# Fitting a helical minibinder to the strands and loops of a Rieske protein

This site poses a problem of mixed chemistry. Aromatic rings and small nonpolar patches lie among exposed charges, so a binder must cover the former while giving the latter suitable partners. The target is a Rieske (2Fe-2S) protein from Hyphomicrobiales, possibly a single domain of it, and the binder has 82 residues. Every structure and binding outcome described here is a computational prediction, not a measurement.

Target sequence: MTRYVLCETSDIPTGGSKLVHVRGRPVAIFNIEGEFFGLFNKCPHEGGSLVHGPRSGLVQSGEPGSYSYCRRGEIVRCPWHNWEFDIKTGKSVCRPTELRARQFEMTVLAADELDGTKFAVETIEVKVDGRYVVTDV

Starting binder: QEEEEELSEEEEEELIKHLKEDADFYEKYFKHRDRFHHPKSREKVIKAFNKFKSALRQHASGKASLDDIFKAFLEFKNYLNQ

Structure prediction before any mutation:
Amino acid sequence: MTRYVLCETSDIPTGGSKLVHVRGRPVAIFNIEGEFFGLFNKCPHEGGSLVHGPRSGLVQSGEPGSYSYCRRGEIVRCPWHNWEFDIKTGKSVCRPTELRARQFEMTVLAADELDGTKFAVETIEVKVDGRYVVTDV
Amino acid sequence: QEEEEELSEEEEEELIKHLKEDADFYEKYFKHRDRFHHPKSREKVIKAFNKFKSALRQHASGKASLDDIFKAFLEFKNYLNQ
Repeated sequence: MTRYVLCETSDIPTGGSKLVHVRGRPVAIFNIEGEFFGLFNKCPHEGGSLVHGPRSGLVQSGEPGSYSYCRRGEIVRCPWHNWEFDIKTGKSVCRPTELRARQFEMTVLAADELDGTKFAVETIEVKVDGRYVVTDV
Repeated sequence: QEEEEELSEEEEEELIKHLKEDADFYEKYFKHRDRFHHPKSREKVIKAFNKFKSALRQHASGKASLDDIFKAFLEFKNYLNQ
């Protein structure tokens, strides 16, 4: 596996997302409250782009008449057929064992921790106090 | 078993936006899918969808609670995903 710097953390504000390519693979990077998660940017159903799909929370039912809306910003919907995916696990909400988006593990490194990494694009600026989203491919 | 805490005004706005986006999506989907087939019942799916849309409208006019929307939405998703 080779470690690639994908972007600076500041490129993706909280609740935001960014499409990157690493070794020719389209990867959607999502920021959830300062943590970063990656999914292959093709919906496992029929290949719609996930990176800019609508974000939402999770509508849940506990007991009859007891409903909640939680995990705001943690669900992304494919724009083609409205499949909902848990960004943190890649699993679809409605069929978690049958339909799952491929995950890429994201870690955050400081500028002085990038020794031995490659860059997804050469234009990424390394700043002394910068923090970078990386993945192993 | 504890009840969930009430949604903040901002959380409720996000939920309503989410549900309206779903309603808009499925309105177009059902309109343009003349070969839509449901494993169990197309009629039940459409009826549940119409109830969900009605709950959204009634809530916007102050005639339905947020719980009414939750119930209608989850019933719709249950039939849709069978």

At the start, the binder's first helix pairs E11 and E14 with target R72, and E21 and D22 with target R77, while its F25 lies against target W80, H81 and N82. The third helix sets F70, F73 and L74 against target V59. Each mutant is compared with the working design, the best so far, which is initially this sequence.

## E3→D, E4→F and E11→R

This mutant underperforms in silico and has no reliable placement on the target. Binder E3 and E4 are loop residues without lasting contacts, whereas E11 forms a salt bridge with target R72. Arginine there would turn attraction into repulsion, a plausible cause, though the changes are not tested separately.

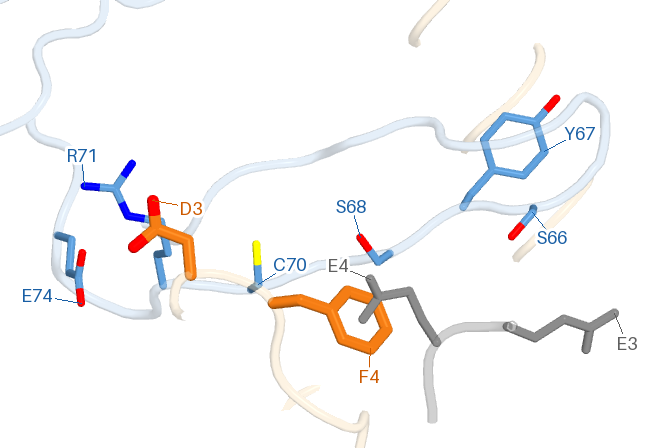
E4→F and E3→D laid onto the earlier pose near target Y67, S68 and R71, with old side chains gray, new ones orange and target residues blue. Only one of the repeated predictions is pictured each time, with dashes for its possible hydrogen bonds; some don't hold up in repeat predictions, and the text doesn't count them.

## D22→S, D67→Q and K71→M

The mutant is predicted to bind more weakly, and its position becomes uncertain. Binder D22 forms a salt bridge with target R77 and a hydrogen bond with target N82; serine is shorter and uncharged. The other changes affect third-helix residues that only graze the region of target Y67, making D22→S the likeliest culprit.

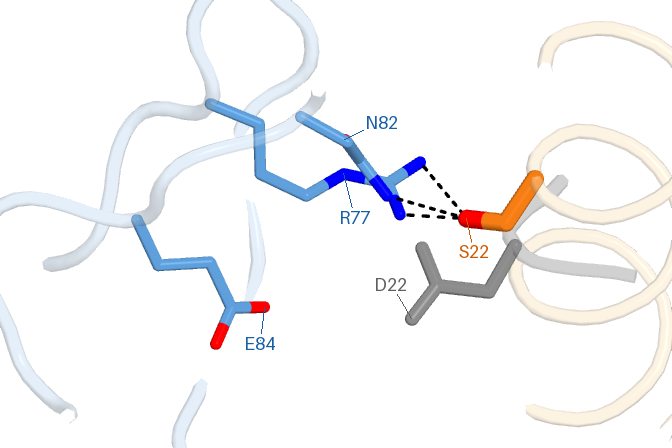
D22→S beside target R77, N82 and E84.

## F70→M

The modelled interaction gets stronger. Phenylalanine lay against target V59, Y67 and S68, while the flexible methionine keeps only Y67. Binder D67 gains a hydrogen bond to that tyrosine, but F73 loosens from target V59 and K77 loses its salt bridge to target E84. These contacts do not readily explain the gain. The mutant becomes the working design.

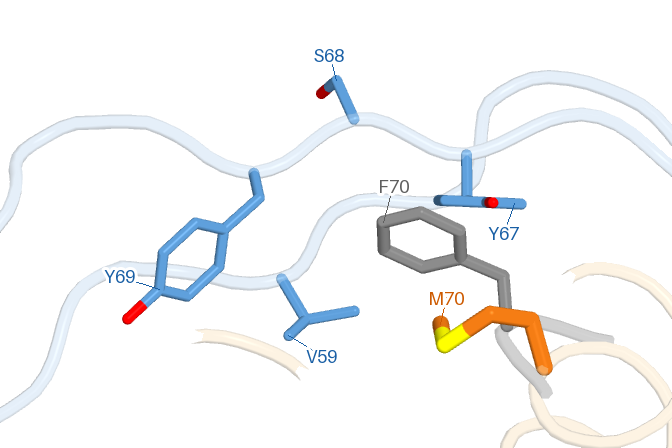
F70→M with target V59, Y67, S68 and Y69.

## Y29→N

Predicted binding weakens, and no dependable pose emerges. Binder Y29, in the first helix, rested against target H81. The smaller, polar asparagine probably cannot replace that contact in this setting.

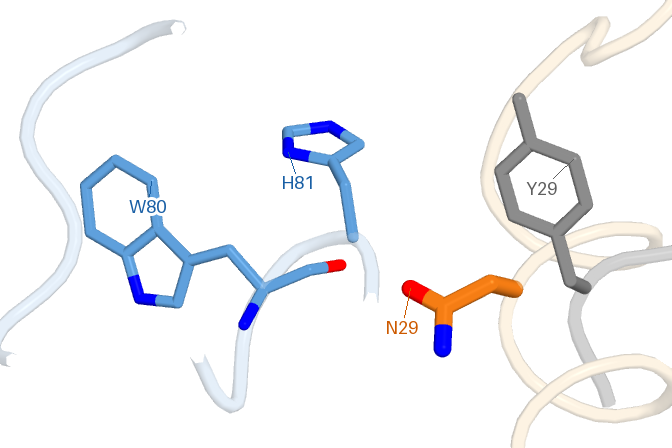
Y29→N laid onto the earlier pose beside target W80 and H81.

## E2→G, F25→N and N81→H

Together these changes underperform in silico, and the binder shifts. Its position 25 gives up the patch formed by target W80, H81 and N82, merely brushing P54 and R77. Histidine in the binder's terminal loop keeps contact with target C94, adds W83 and N82, and hydrogen-bonds to the N82 backbone. Binder position 2 stays uninvolved. Losing the phenyl ring may outweigh the new contacts.

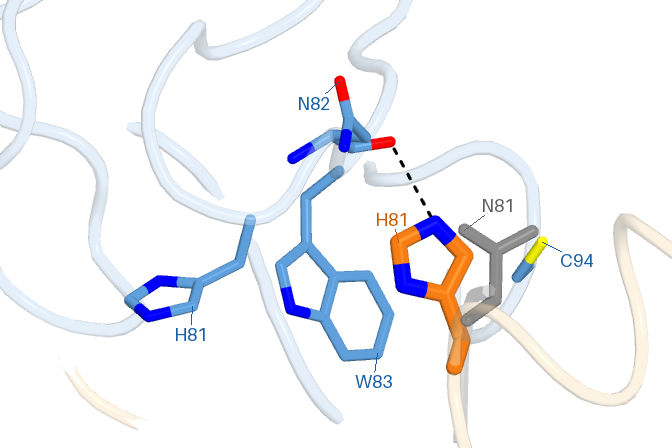
N81→H with target H81, N82, W83 and C94, the old binder laid onto the new pose.

## I46→L

The modelled interaction is essentially unchanged. Neither isomer makes lasting target contact from this position in the binder's second helix, and the working design keeps isoleucine.

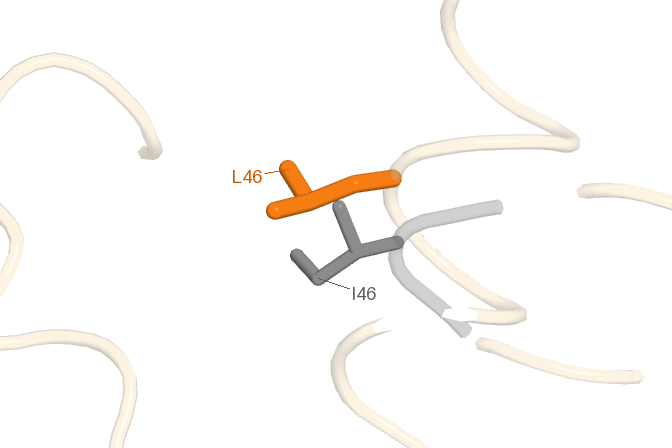
I46→L, with no target residue close enough to be drawn.

## H18→K, H37→K and K77→R

This combination is predicted to bind more weakly, without a well-defined pose. Binder H18 lay against target S56 and R77 and hydrogen-bonded to E84. Binder K77 only skimmed target E84, and the loop residue H37 had no steady partner. The mutant carries more positive charge, but the contacts cannot identify the responsible change.

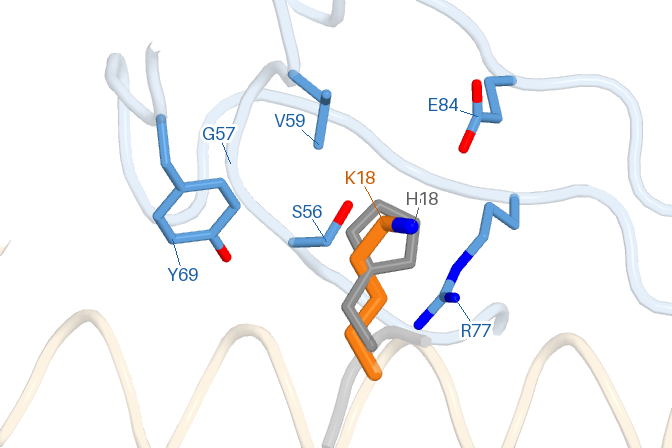
H18→K laid onto the earlier pose among target S56, V59, R77 and E84.

## E14→R, Y26→K and L74→M

The modelled interaction gets much weaker, leaving no credible arrangement of the complex. Binder E14 had a salt bridge with target R72, which arginine would repel. Binder Y26 and L74 lay against target N82 and S61, respectively. The charge reversal is a natural suspect, although all three changes may contribute.

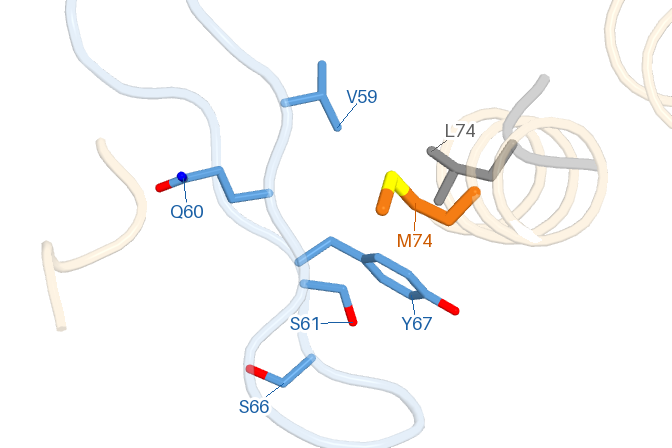
L74→M near target V59, Q60, S61 and Y67.

## H18→K, F73→Y and N81→H

This mutant is predicted to bind far more tightly. Binder K18 lies along target S56 and V59 and forms a salt bridge with E84 where histidine offered a hydrogen bond, despite the nearby positive charge of target R77. Binder H81 adds target W83 to the existing C94 contact and makes a backbone hydrogen bond with R95. Binder Y73 only grazes target V59 and E84, while binder E14 gains a hydrogen bond to target Y69.

H18→K and N81→H each appeared in a weaker mutant, so a group's outcome is no verdict on each member. All three changes enter the working design.

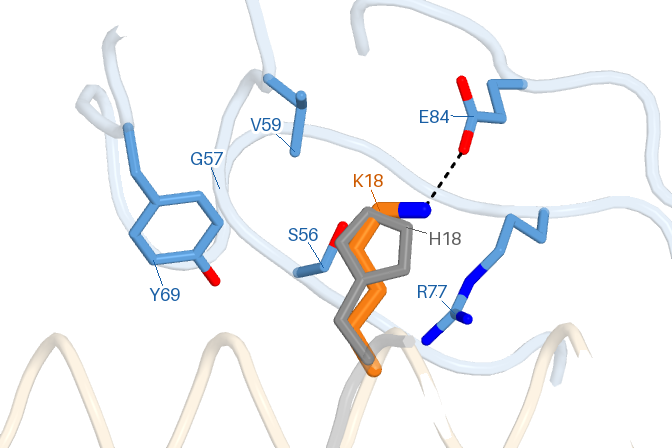
H18→K among target S56, V59, R77 and E84.

## L7→M, F25→N and H81→Q

The mutant underperforms badly in silico. Glutamine preserves the contacts of binder H81, but binder N25 trades the aromatic patch for target R77, and M7 leaves target Y69, which leucine touched. Binder E21 also loses its salt bridge to target R77, and D22 its hydrogen bond to target N82. Suspicion again falls on F25→N.

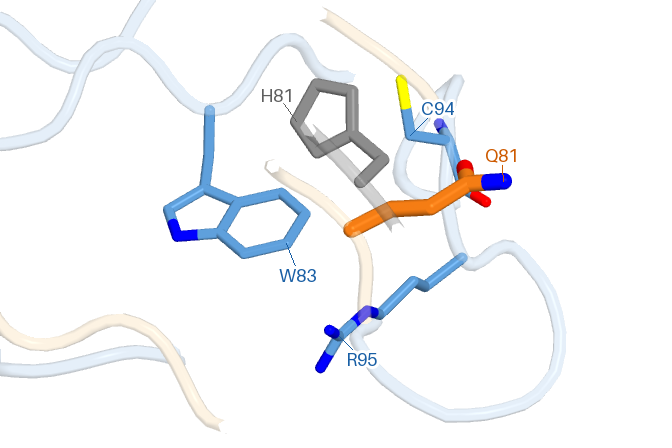
H81→Q beside target W83, C94 and R95.

## Y29→N in the presence of K18, Y73 and H81

The modelled interaction again gets weaker. Tyrosine now only brushed target H81, and asparagine just reaches target P79. Yet the pose shifts, parting binder L7 from target Y69 and breaking the bridge between binder E21 and target R77. The tyrosine may help position this version of the binder.

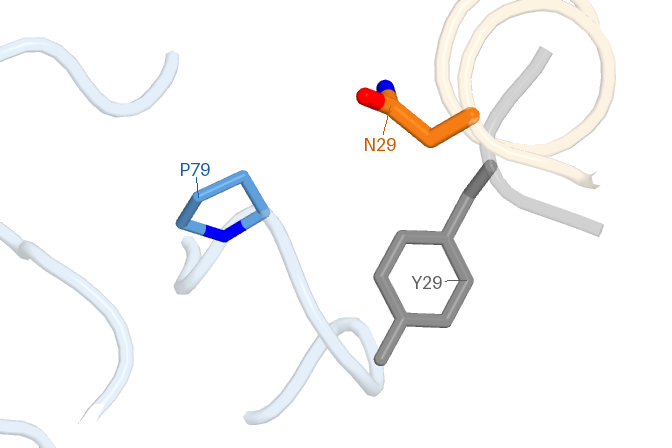
Y29→N near target P79, the old binder laid onto the new pose.

## E14→R, E21→L and Y26→D

Predicted binding is far weaker, and the binder finds no convincing position. The changes remove the salt bridges from binder E14 and E21 to target R72 and R77, along with the ring that binder Y26 laid against target N82. Much of the first helix's charge complementarity disappears at once, which probably accounts for the decline.

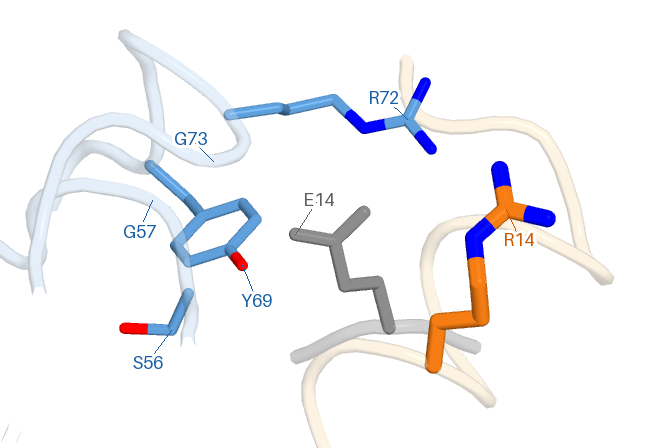
E14→R laid onto the earlier pose near target Y69 and R72.

## L80→S

This single change is predicted to bind much more weakly. Neither side chain makes steady target contact, yet the neighboring binder H81 loses its hold on target C94 and R95, and binder Y26 loses its hydrogen bond to target N82. Leucine probably supports the end of the third helix through internal packing that serine cannot supply.

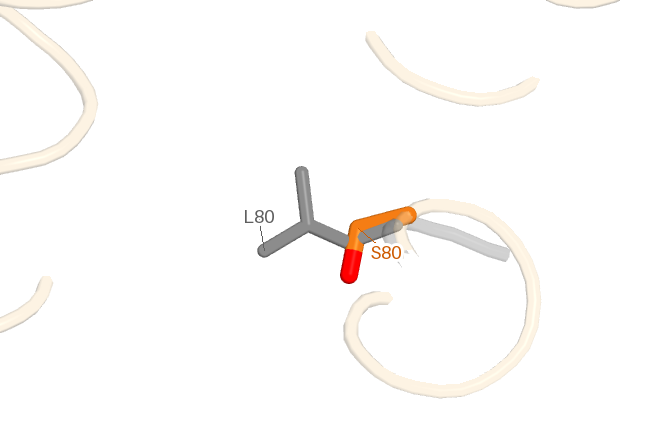
L80→S, the old binder laid onto the new pose, with no target residue close enough to be drawn.

## F25→N

On its own, this change makes the modelled interaction much weaker. The broad phenyl ring covered target W80, H81 and N82, whereas the small amide scarcely reaches R77 and N82. The binder shifts, and its L7, E14 and E21 lose interactions. The ring appears to anchor the helix, and its loss could explain both earlier mutants containing F25→N.

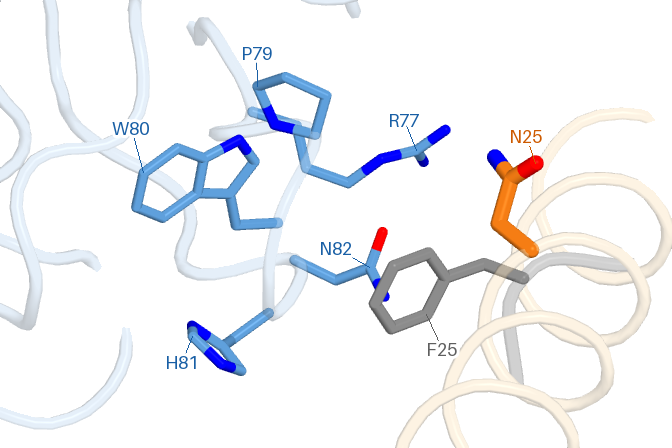
F25→N with target R77, W80, H81 and N82.

## Y29→N, D67→S and K77→R

The mutant outperforms the working design in silico. Where lysine skimmed target E84, binder R77 forms a salt bridge with it, hydrogen-bonds to the target V59 backbone and lies against C94. Arginine's broad guanidinium group suits such multiple partners. Binder S67 gives up the hydrogen bond to target Y67, and N29 has no lasting contact. Binder F30 now meets target H81, F25 moves from target W80 to P79, and Y26 leaves target N82.

K77→R is the most plausible contributor, but it is not isolated and earlier appeared in a weaker combination. All three changes are carried forward, including Y29→N, which was unfavorable alone.

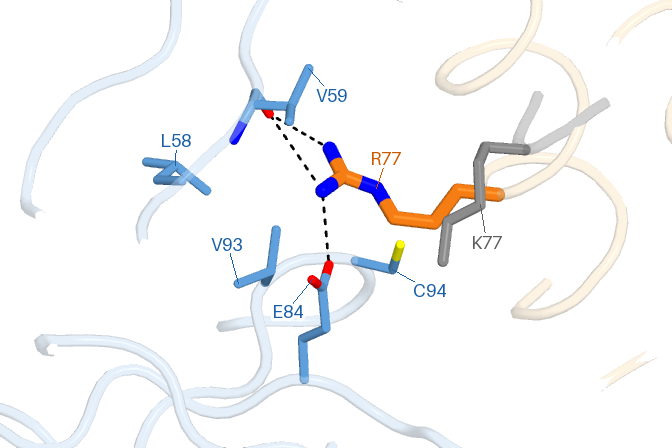
K77→R among target V59, E84 and C94.

## L15→Y, F30→H and F36→Y

These changes underperform by a wide margin in silico. Binder position 15 moves from target Y69 to S56 and V59, and the loop residue at 36 loses target H81. Binder H30 hydrogen-bonds to that histidine and touches target W80, but the pose shifts and binder E14 loses interactions with target Y69 and R72. The bulkier tyrosine at 15 may displace the helix.

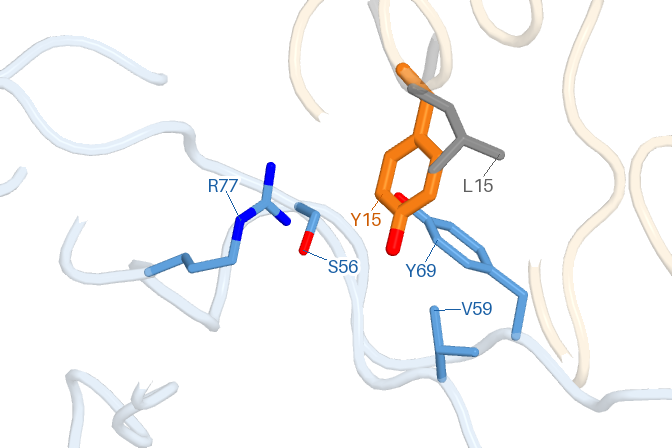
L15→Y with target S56, V59 and Y69, the old binder laid onto the new pose.

## E14→Y, Y73→W and R77→H

The mutant is predicted to bind far more weakly, with no trustworthy pose. Tyrosine removes the charge that binder E14 presented to target R72. Tryptophan lacks the hydroxyl through which binder Y73 now bonds to target E84, and histidine is shorter than arginine and usually neutral. Both ways of reaching target E84 from the third helix are probably compromised.

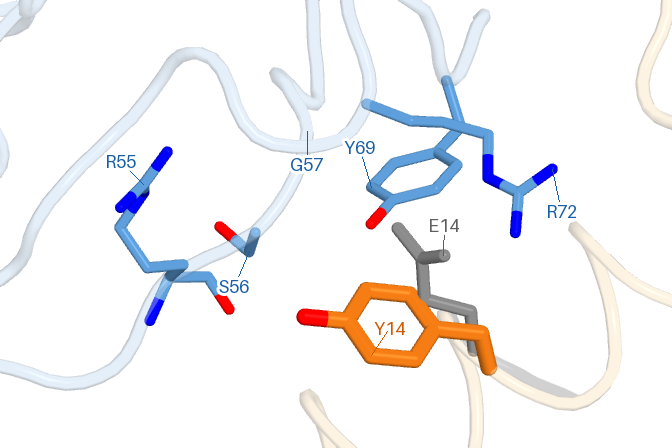
E14→Y laid onto the earlier pose near target Y69 and R72.

## E11→I, D22→Y and K71→W

The modelled interaction weakens sharply, and the binder's placement is unresolved. Binder E11 and K71 lay against target R72 and Y67, respectively. At binder position 22, a large neutral ring replaces the compact carboxylate linking target R77 and N82. Lost charge and crowding are both plausible causes.

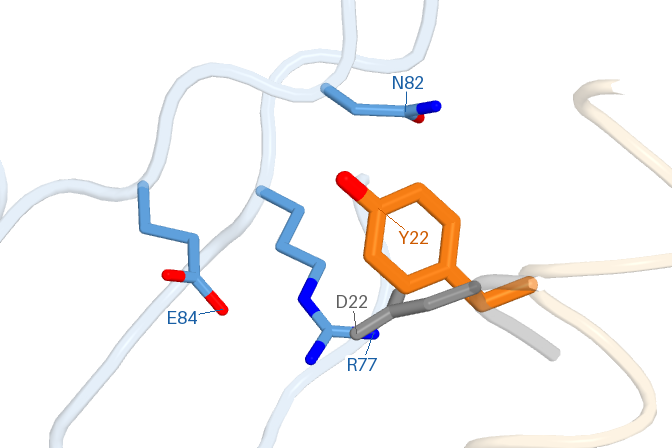
D22→Y beside target R77, N82 and E84.

## D22→N

Predicted binding becomes much weaker. Asparagine keeps nearly the same shape, the hydrogen bond to target N82 and contact with target R77, but cannot form the salt bridge. The pose shifts, and binder E14 loses its contacts with target Y69. The negative charge therefore seems to matter despite nearby target E84, consistent with the mutants carrying serine or tyrosine here.

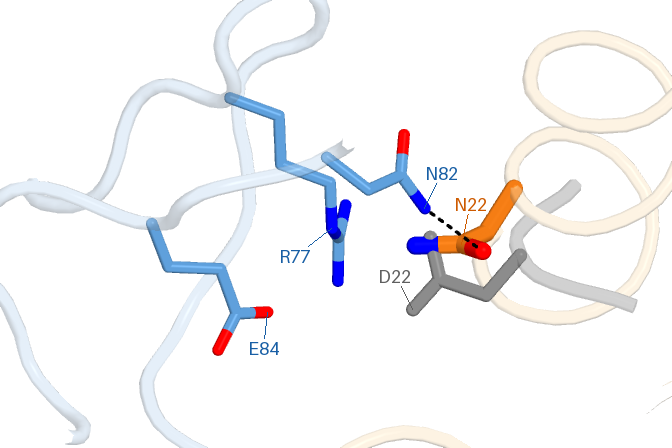
D22→N beside target R77, N82 and E84.

## What the predictions favor

The best design carries H18→K, Y29→N, D67→S, F70→M, F73→Y, K77→R and N81→H. It is predicted to bind far more tightly than the starting design, with a confidently modelled interface.

Final binder: QEEEEELSEEEEEELIKKLKEDADFYEKNFKHRDRFHHPKSREKVIKAFNKFKSALRQHASGKASLSDIMKAYLEFRNYLHQ

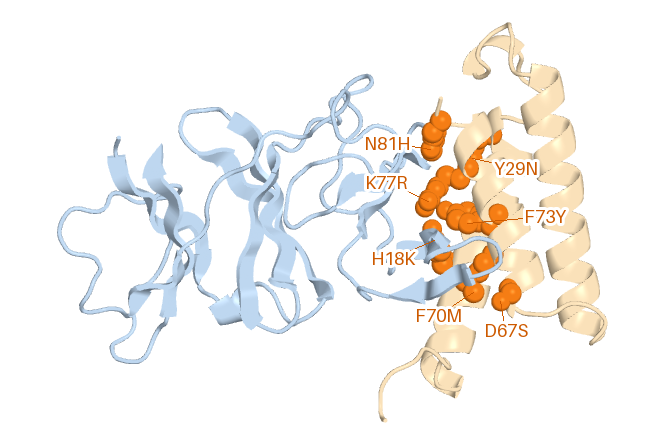
The final complex, with the target pale blue, the binder pale orange and side chains that differ from the start as orange spheres.

The predictions favor a first helix that presents acids to the target's arginines: binder E10 and E14 for R72, and E21 and D22 for R77. Target E84 suits long basic side chains at binder positions 18 and 77 and a tyrosine hydroxyl at 73, although these arrived in groups.

Around these charges, the models favor binder F25, F30 and F36 against target H81, L7 and L15 against target Y69, and M70 and L74 against target V59 and Y67. Histidine at binder position 81 fits beside target W83 and C94.

The clearest things to avoid, each tested alone, are neutralizing binder D22, replacing F25 with a small polar residue, and removing the nonpolar support of L80. Combined changes also argue against positive charges facing target R72.